Q: What is the target?

A: A DUF3846 domain-containing protein from Cnuibacter physcomitrellae, possibly just one domain of it.

Q: And the site?

A: A surface formed by strands, helices and the C-terminal tail. All structures and binding outcomes here come from computer prediction, not measurement.

Q: The target sequence is: MTSYLGVKIDAEGSIHIVEFAAEDVHDRLAALYRLIGCDVVETVDVHHGVTVWVDEEGLYRQDPNPMLTAVVRQSVPQQTPIHGAGVFLASTEDGDIASLSQDQALAVVQWWLHSSPTADLAAASFV

The starting binder, a 64-residue minibinder, is: MKSEEEIEREIEELAEELYEMALEAARSLNEEEDEIELPDGTLTVRAQRDPEEGVLLTVRLHYR

Predicted starting complex, target first:
């Protein structure tokens, strides 16, 4: 049984620190299906050893997620629009899923802050 | 006016604070809520235990 720590950006654009346990590939997929709200997933490489998992049929089944798209565009400026919720996890050199490291999780949180009204408020608040 | 470097540093510090709050909530398995005061608003941060998702960290910005 392995515990996985990741970051989820839900369909409303809110950020979540998520943790799930899994023994095998089936358990990991079931957790991702539950977290995202889908029955088939795909990945988007966002560099720095980080991968975001999303609904593979999101274009057809989910609404656009402007916050998730903006977050990914912090690392992948040419990223096409992403639909639905996304779960950020690390990928090993072998392509396995791993927990985000502290640095990786902080990068996702920083990307989210830069993409949100929070960044605008922080800039205005310190005038 | 703040420089871009000052704004970036403050965002990095805020990100670390949010992440540490989430990790603490995950390790303690407690529901917590806190407010981070900014000059022109507040960030409400809620960490709550979810049986299936672990810890959900919800961040809301409230102007004034």
């Amino acid at each position: 049984m392995t515990s996985y720590l990741g970051v989820k950006i839900d369909a409303e654009g809110s950020i979540h620190i998520v943790e799930f346990a899994a023994e095998d590939v089936h358990d990991r997929l079931a957790a991702l299906y539950r977290l995202i709200g889908c029955d088939v997933v795909e990945t988007v490489d966002v560099h720095h050893g980080v991968t975001v998992w999303v609904d593979e049929e999101g274009l057809y089944r989910q609404d656009p997620n402007p916050m998730l798209t903006a977050v990914v565009r912090q690392s992948v400026p040419q990223q096409t629009p992403i639909h639905g919720a996304g779960v950020f996890l690390a990928s090993t050199e072998d392509g396995d899923i791993a927990s985000l490291s502290q640095d990786q999780a902080l990068a996702v949180v920083q990307w989210w802050l830069h993409s949100s009204p929070t960044a605008d408020l922080a800039a205005a608040s310190f005038v | 006016m703040k420089s871009e470097e000052e704004i970036e540093r403050e965002i990095e510090e805020l990100a670390e604070e949010l992440y540490e709050m989430a990790l603490e909530a995950a390790r303690s398995l407690n529901e917590e809520e806190d407010e981070i005061e900014l000059p022109d608003g507040t960030l409400t941060v809620r960490a709550q235990r979810d049986p299936e998702e672990g810890v959900l960290l919800t961040v809301r910005l409230h102007y004034r």

It has no reliable modelled pose, so its contacts are unknown. Take binder methionine 1 to isoleucine, in a loop, with valine 59 to tyrosine, in the third strand. What is the predicted binding consequence?

A: None. The pose stays uncertain, and the starting binder remains the best design so far.

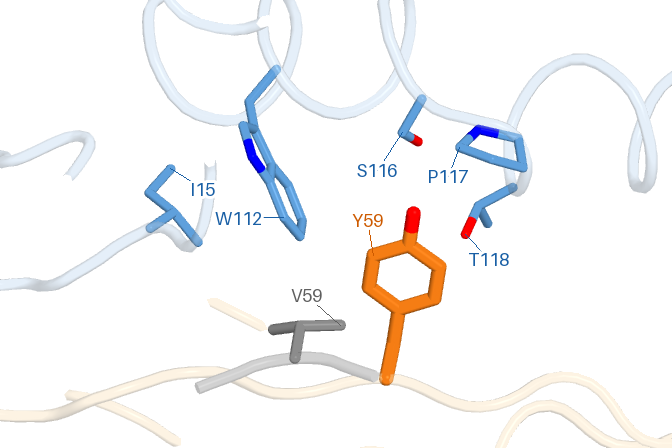
Valine 59 to tyrosine near target Ile15 and Trp112, with the old side chain gray, the new one orange and target residues blue. Each close-up shows one of several predicted models, with close polar atoms joined by dashes; the text counts only contacts that most of the models share.

Q: Is binding predicted to be tighter or looser after lysine 2 to glutamate, in a loop, and glutamate 16 to alanine, in the first helix?

A: Neither, really. Binder Glu2 grazes target Ala123 and Ala124, and binder Ala16 brushes target Leu106, probably too lightly to matter. Neither mutation is kept.

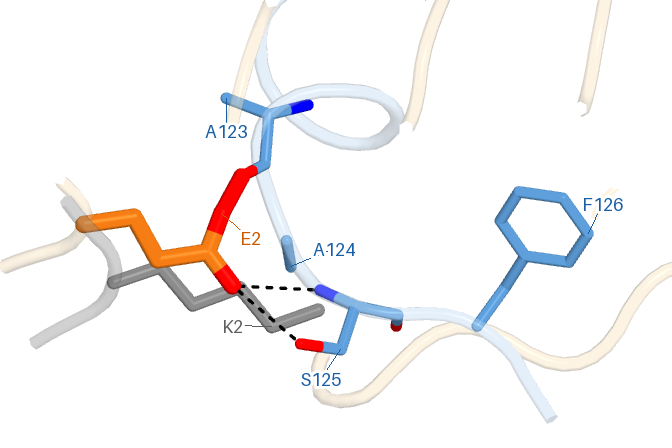
Lysine 2 to glutamate, with target Ala123, Ala124, Ser125 and Phe126.

Q: Are leucine 14 to tryptophan, in the first helix, and leucine 38 to phenylalanine, in a loop, bad news for binding?

A: No, the prediction is neutral. Larger aromatic side chains yield no dependable pose, and both are dropped.

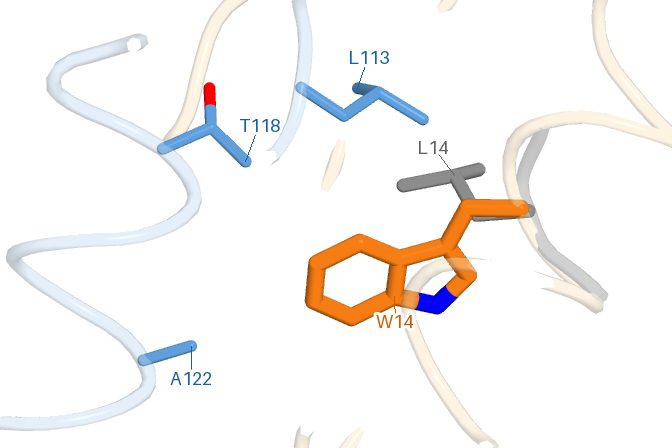
Leucine 14 to tryptophan, with target Leu113, Thr118 and Ala122.

Q: Would tyrosine 19 to histidine, in the first helix, with glutamate 53 to isoleucine, in a loop, hurt the binder's grip?

A: Yes, modelled binding weakens, so the starting binder stays. With no trustworthy pose, contacts cannot explain why.

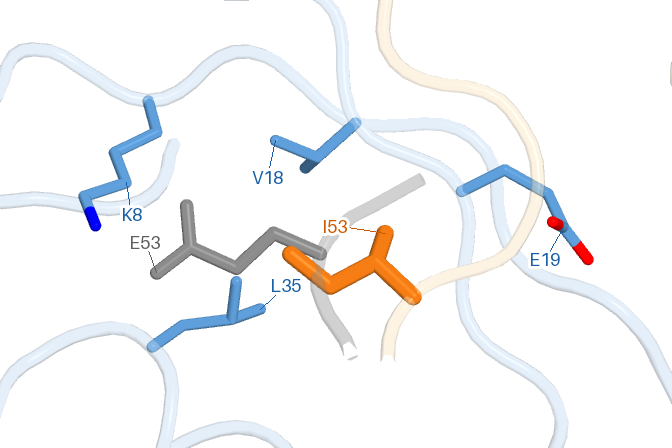
Glutamate 53 to isoleucine, with target Lys8, Val18, Glu19 and Leu35.

Q: Are glutamate 12 to threonine and alanine 15 to isoleucine, both in the first helix, expected to enhance or reduce affinity?

A: They are expected to reduce it, and are discarded. The pose is still unresolved. Both new residues branch at the beta carbon, which may suit the helix less well.

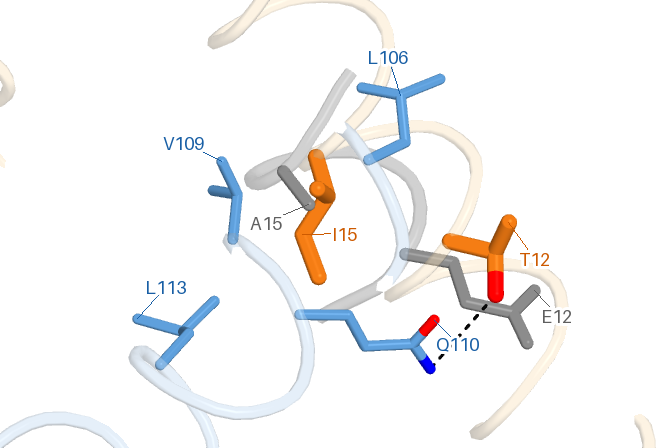
Alanine 15 to isoleucine and glutamate 12 to threonine, with target Leu106, Val109, Gln110 and Leu113.

Q: What is the forecast for glutamate 8 to phenylalanine, in the first helix, with valine 59 to glutamate?

A: Decline. Again there is no clear pose to interpret, and either mutation could be responsible. The starting binder stands.

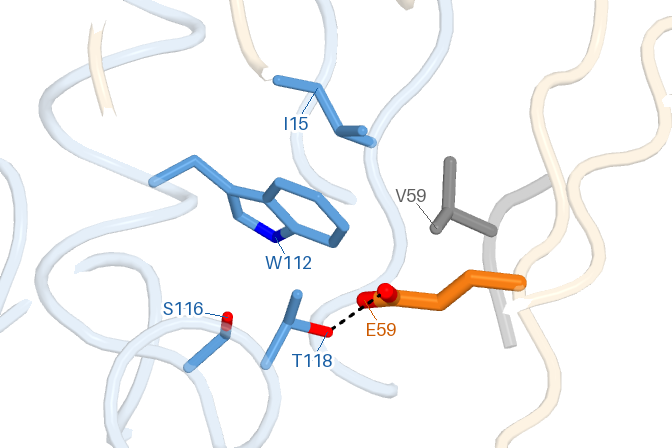
Valine 59 to glutamate, with target Ile15, Trp112, Ser116 and Thr118.

Q: Tighter or looser after leucine 61 to lysine and tyrosine 63 to phenylalanine, both in the third strand?

A: Tighter, in the prediction, making this the best design so far. Binder Lys61 lightly touches target Asp120, Ala124 and Ser125, while binder Phe63 has no consistent partner. A positive charge may suit the neighborhood of that aspartate, but such faint contacts explain little, and the mutations share the credit.

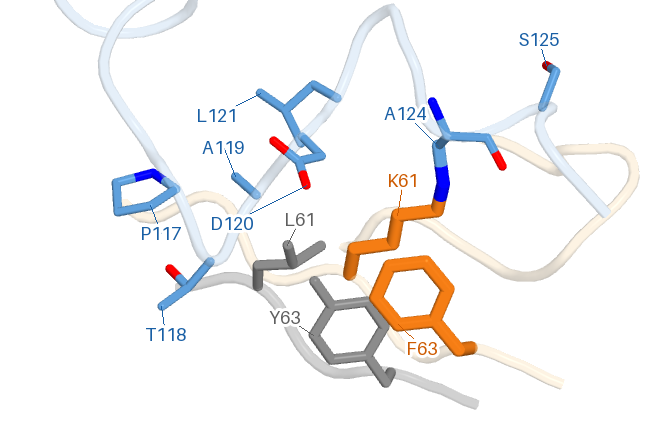
Leucine 61 to lysine and tyrosine 63 to phenylalanine, with target Pro117, Asp120, Leu121, Ala124 and Ser125.

Q: In that design, binder Leu18 in the first helix rests on target Leu113, and binder Leu56 in the third strand on target His16. Are leucine 18 to phenylalanine and leucine 56 to methionine bad news?

A: Yes, predicted binding suffers badly, and both leucines stay. The pose becomes unreliable. A bulkier ring or a more flexible chain may spoil the close fit.

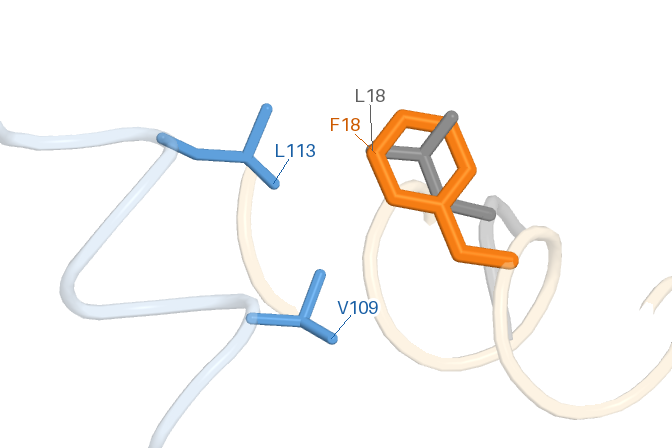
Leucine 18 to phenylalanine, with target Val109 and Leu113.

Q: Binder loop residue Glu53 forms a salt bridge with target Lys8. Would glutamate 53 to arginine hurt the grip?

A: Yes, it is predicted to weaken binding, and is not kept. No firm pose remains. Losing the acid, as the earlier isoleucine also does, probably costs that pairing, and arginine could repel the lysine.

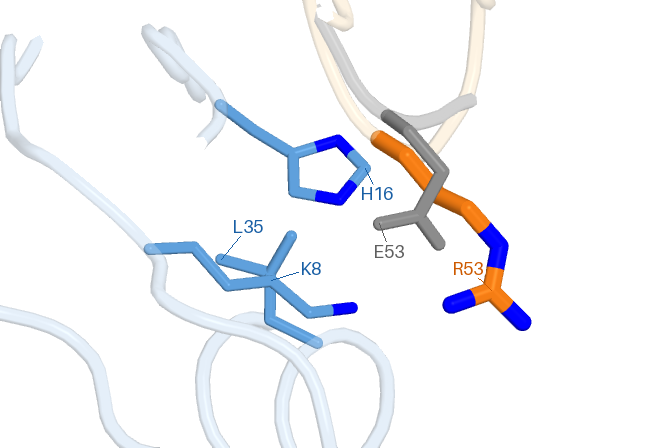
Glutamate 53 to arginine, with target Lys8, His16 and Leu35.

Q: Binder Glu12 lies against target Gln110, and binder Tyr19 against target Ile17, Gln102, Ala105 and Leu106. Should glutamate 12 to serine with tyrosine 19 to arginine enhance or reduce affinity?

A: The expectation is a large reduction, so both are dropped. The model no longer places the binder reliably. Arginine likely covers that mostly nonpolar patch poorly, and serine has less reach, but their effects cannot be separated.

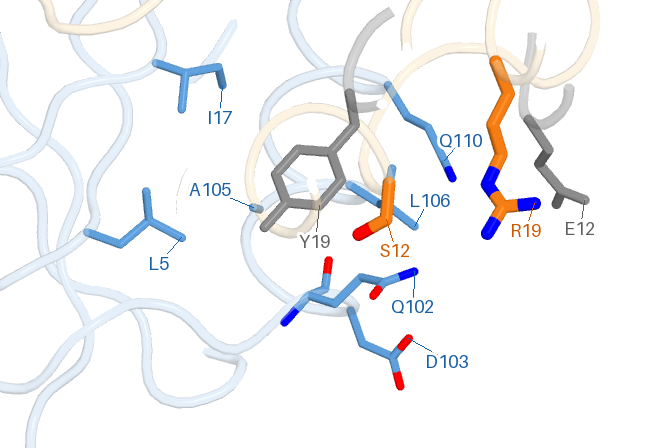
Tyrosine 19 to arginine and glutamate 12 to serine, laid onto the earlier design's pose, with target Ile17, Gln102, Ala105, Leu106 and Gln110.

Q: Binder Ala15 sits against target Val109 and Gln110. What is predicted for alanine 15 to leucine?

A: Decline. The pose turns uncertain, and alanine stays. There seems to be little room where the helices meet, which also fits the earlier design with isoleucine here.

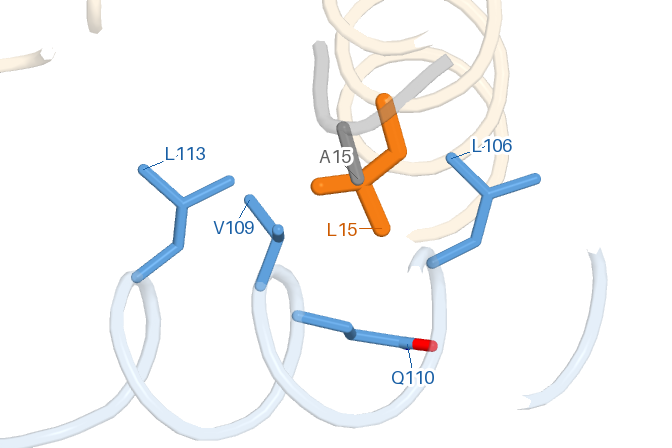
Alanine 15 to leucine, with target Leu106, Val109, Gln110 and Leu113.

Q: Binder Leu23, in the first helix, makes no lasting target contact. Tighter or looser after leucine 23 to methionine?

A: Much tighter, by prediction, and this becomes the best design so far. Binder Met23 reaches target Leu5, plausibly because its longer, unbranched chain extends where leucine cannot.

The pose also shifts. Binder Leu43 now meets target Trp112, and target Glu19 gains a salt bridge from binder Arg49 and a backbone hydrogen bond with binder Gly54. Binder Glu12, Leu18 and Glu53 lose their contacts with target Gln110, Leu113 and Lys8, respectively. The gain may reflect this whole rearrangement.

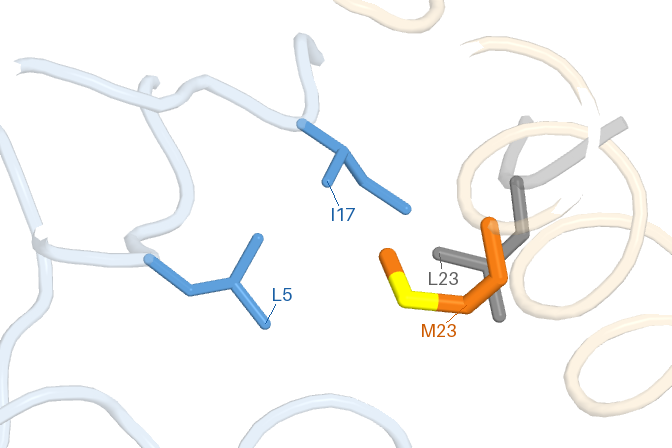
Leucine 23 to methionine, with target Leu5 and Ile17.

Q: Now binder Glu8 hydrogen-bonds to target His114, and binder Ala15 touches target Val109. Are glutamate 8 to glutamine and alanine 15 to glutamate bad news?

A: Yes, modelled binding falls sharply, and neither is kept. The pose is no longer dependable. Glutamate probably crowds position 15, as other larger residues seem to, and puts charge beside a nonpolar valine. Neutralizing binder Glu8 could also contribute.

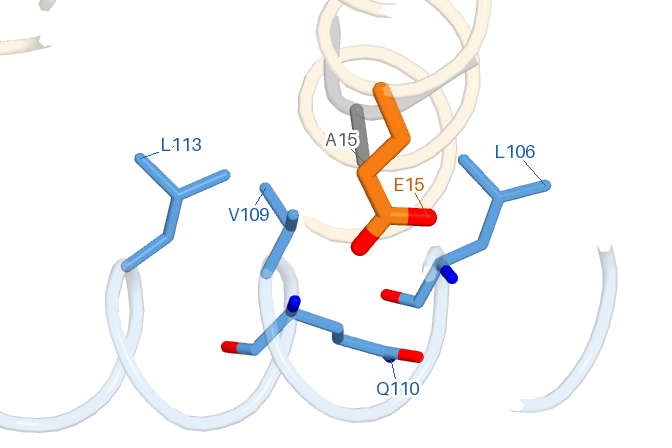
Alanine 15 to glutamate, with target Leu106, Val109, Gln110 and Leu113.

Q: Binder loop residue Asp40 has no regular target partner. Binder Val59 forms a backbone hydrogen bond with target Ile15 and packs against it and target Trp112. Would aspartate 40 to phenylalanine with valine 59 to alanine hurt the grip?

A: No, predicted binding improves, giving a new best design so far. Binder Phe40 lies on target Ser125 and Phe126, and binder Ile7, Ile11 and Leu38 also gather around that target ring. Binder Ala59 keeps the backbone bond and the tryptophan contact but no longer packs on target Ile15. A nonpolar cluster around the target's tail is a plausible cause, though neither mutation is tested alone.

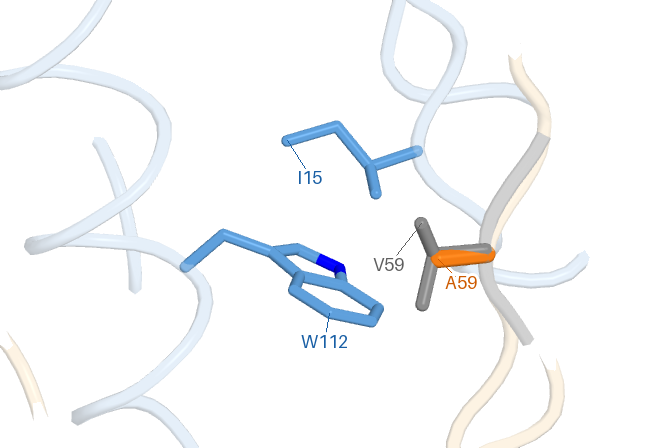
Valine 59 to alanine, with target Ile15 and Trp112.

Q: Binder Leu57, in the third strand, packs on target Ile17 and shares a backbone hydrogen bond with it. Is leucine 57 to glutamine expected to enhance or reduce affinity?

A: It is expected to reduce it greatly, so leucine stays. Binder Gln57 keeps both interactions, so the contacts alone do not explain the drop. Burying a polar amide in nonpolar surroundings may be the cost.

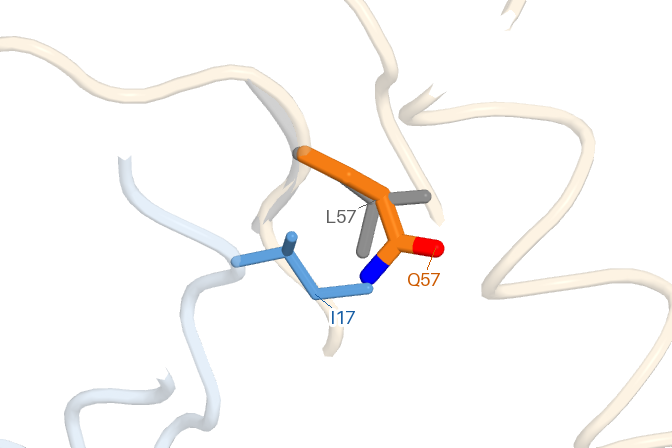
Leucine 57 to glutamine, with target Ile17.

Q: Binder Leu14 rests on target Leu113, and binder Gly54, in the third strand, has its backbone bond with target Glu19. What is the prediction for leucine 14 to isoleucine with glycine 54 to glutamate?

A: Decline. Both interactions survive, and binder Glu54 adds packing on target Phe20 and a salt bridge with target Arg34. However, binder Ile7, Ile11 and Leu38 all lose target Phe126, which may outweigh those gains. Neither mutation is kept.

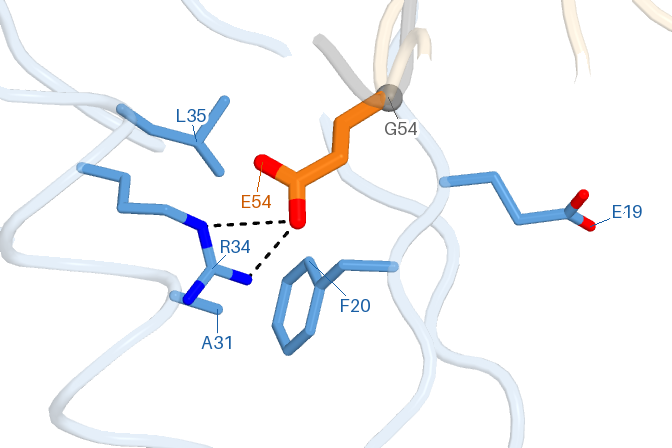
Glycine 54 to glutamate, with target Glu19, Phe20, Arg34 and Leu35.

Q: Which design is best overall?

A: The one combining leucine 61 to lysine, tyrosine 63 to phenylalanine, leucine 23 to methionine, aspartate 40 to phenylalanine and valine 59 to alanine. It is predicted to bind far better than the start, with a confidently modelled interface.

Its sequence is: MKSEEEIEREIEELAEELYEMAMEAARSLNEEEDEIELPFGTLTVRAQRDPEEGVLLTARKHFR

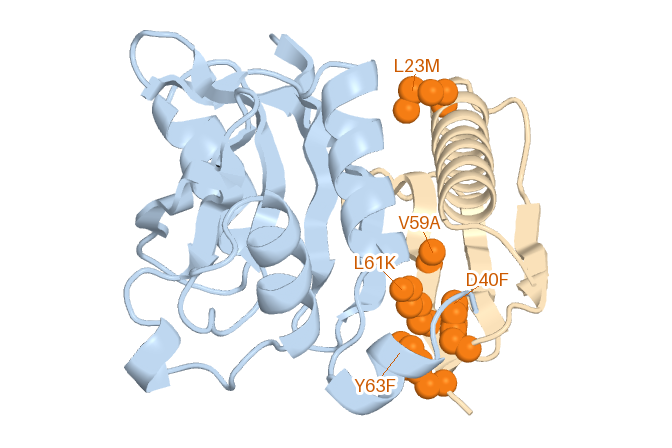
The final complex, with the target pale blue, the binder pale orange and side chains that differ from the start as orange spheres.

Q: What does this target want from a binder?

A: The predictions favor a strand and a helix working together. The binder's third strand pairs through backbone bonds at positions 54, 56, 57 and 59 with target Glu19, Ile17 and Ile15, supported by a salt bridge from binder Arg49 to target Glu19. Position 57 favors nonpolar leucine.

Along the binder helix, they favor a small residue at 15 against target Val109, tyrosine at 19 over target Ala105 and Leu106, and methionine at 23 reaching target Leu5. Binder Glu8 supplies a hydrogen bond to target His114.

Toward the target's tail, nonpolar binder residues 7, 11, 38, 39 and 40 surround target Phe126. Binder Lys61 hydrogen-bonds to the backbone of target Trp112, Leu113 and Ser115, while binder Phe63 packs on target Ser116, Pro117 and Leu121.

The predictions argue against bulk at binder position 15, a polar side chain at 57 and, less certainly, replacing Tyr19 or trading the nonpolar cluster for an extra salt bridge.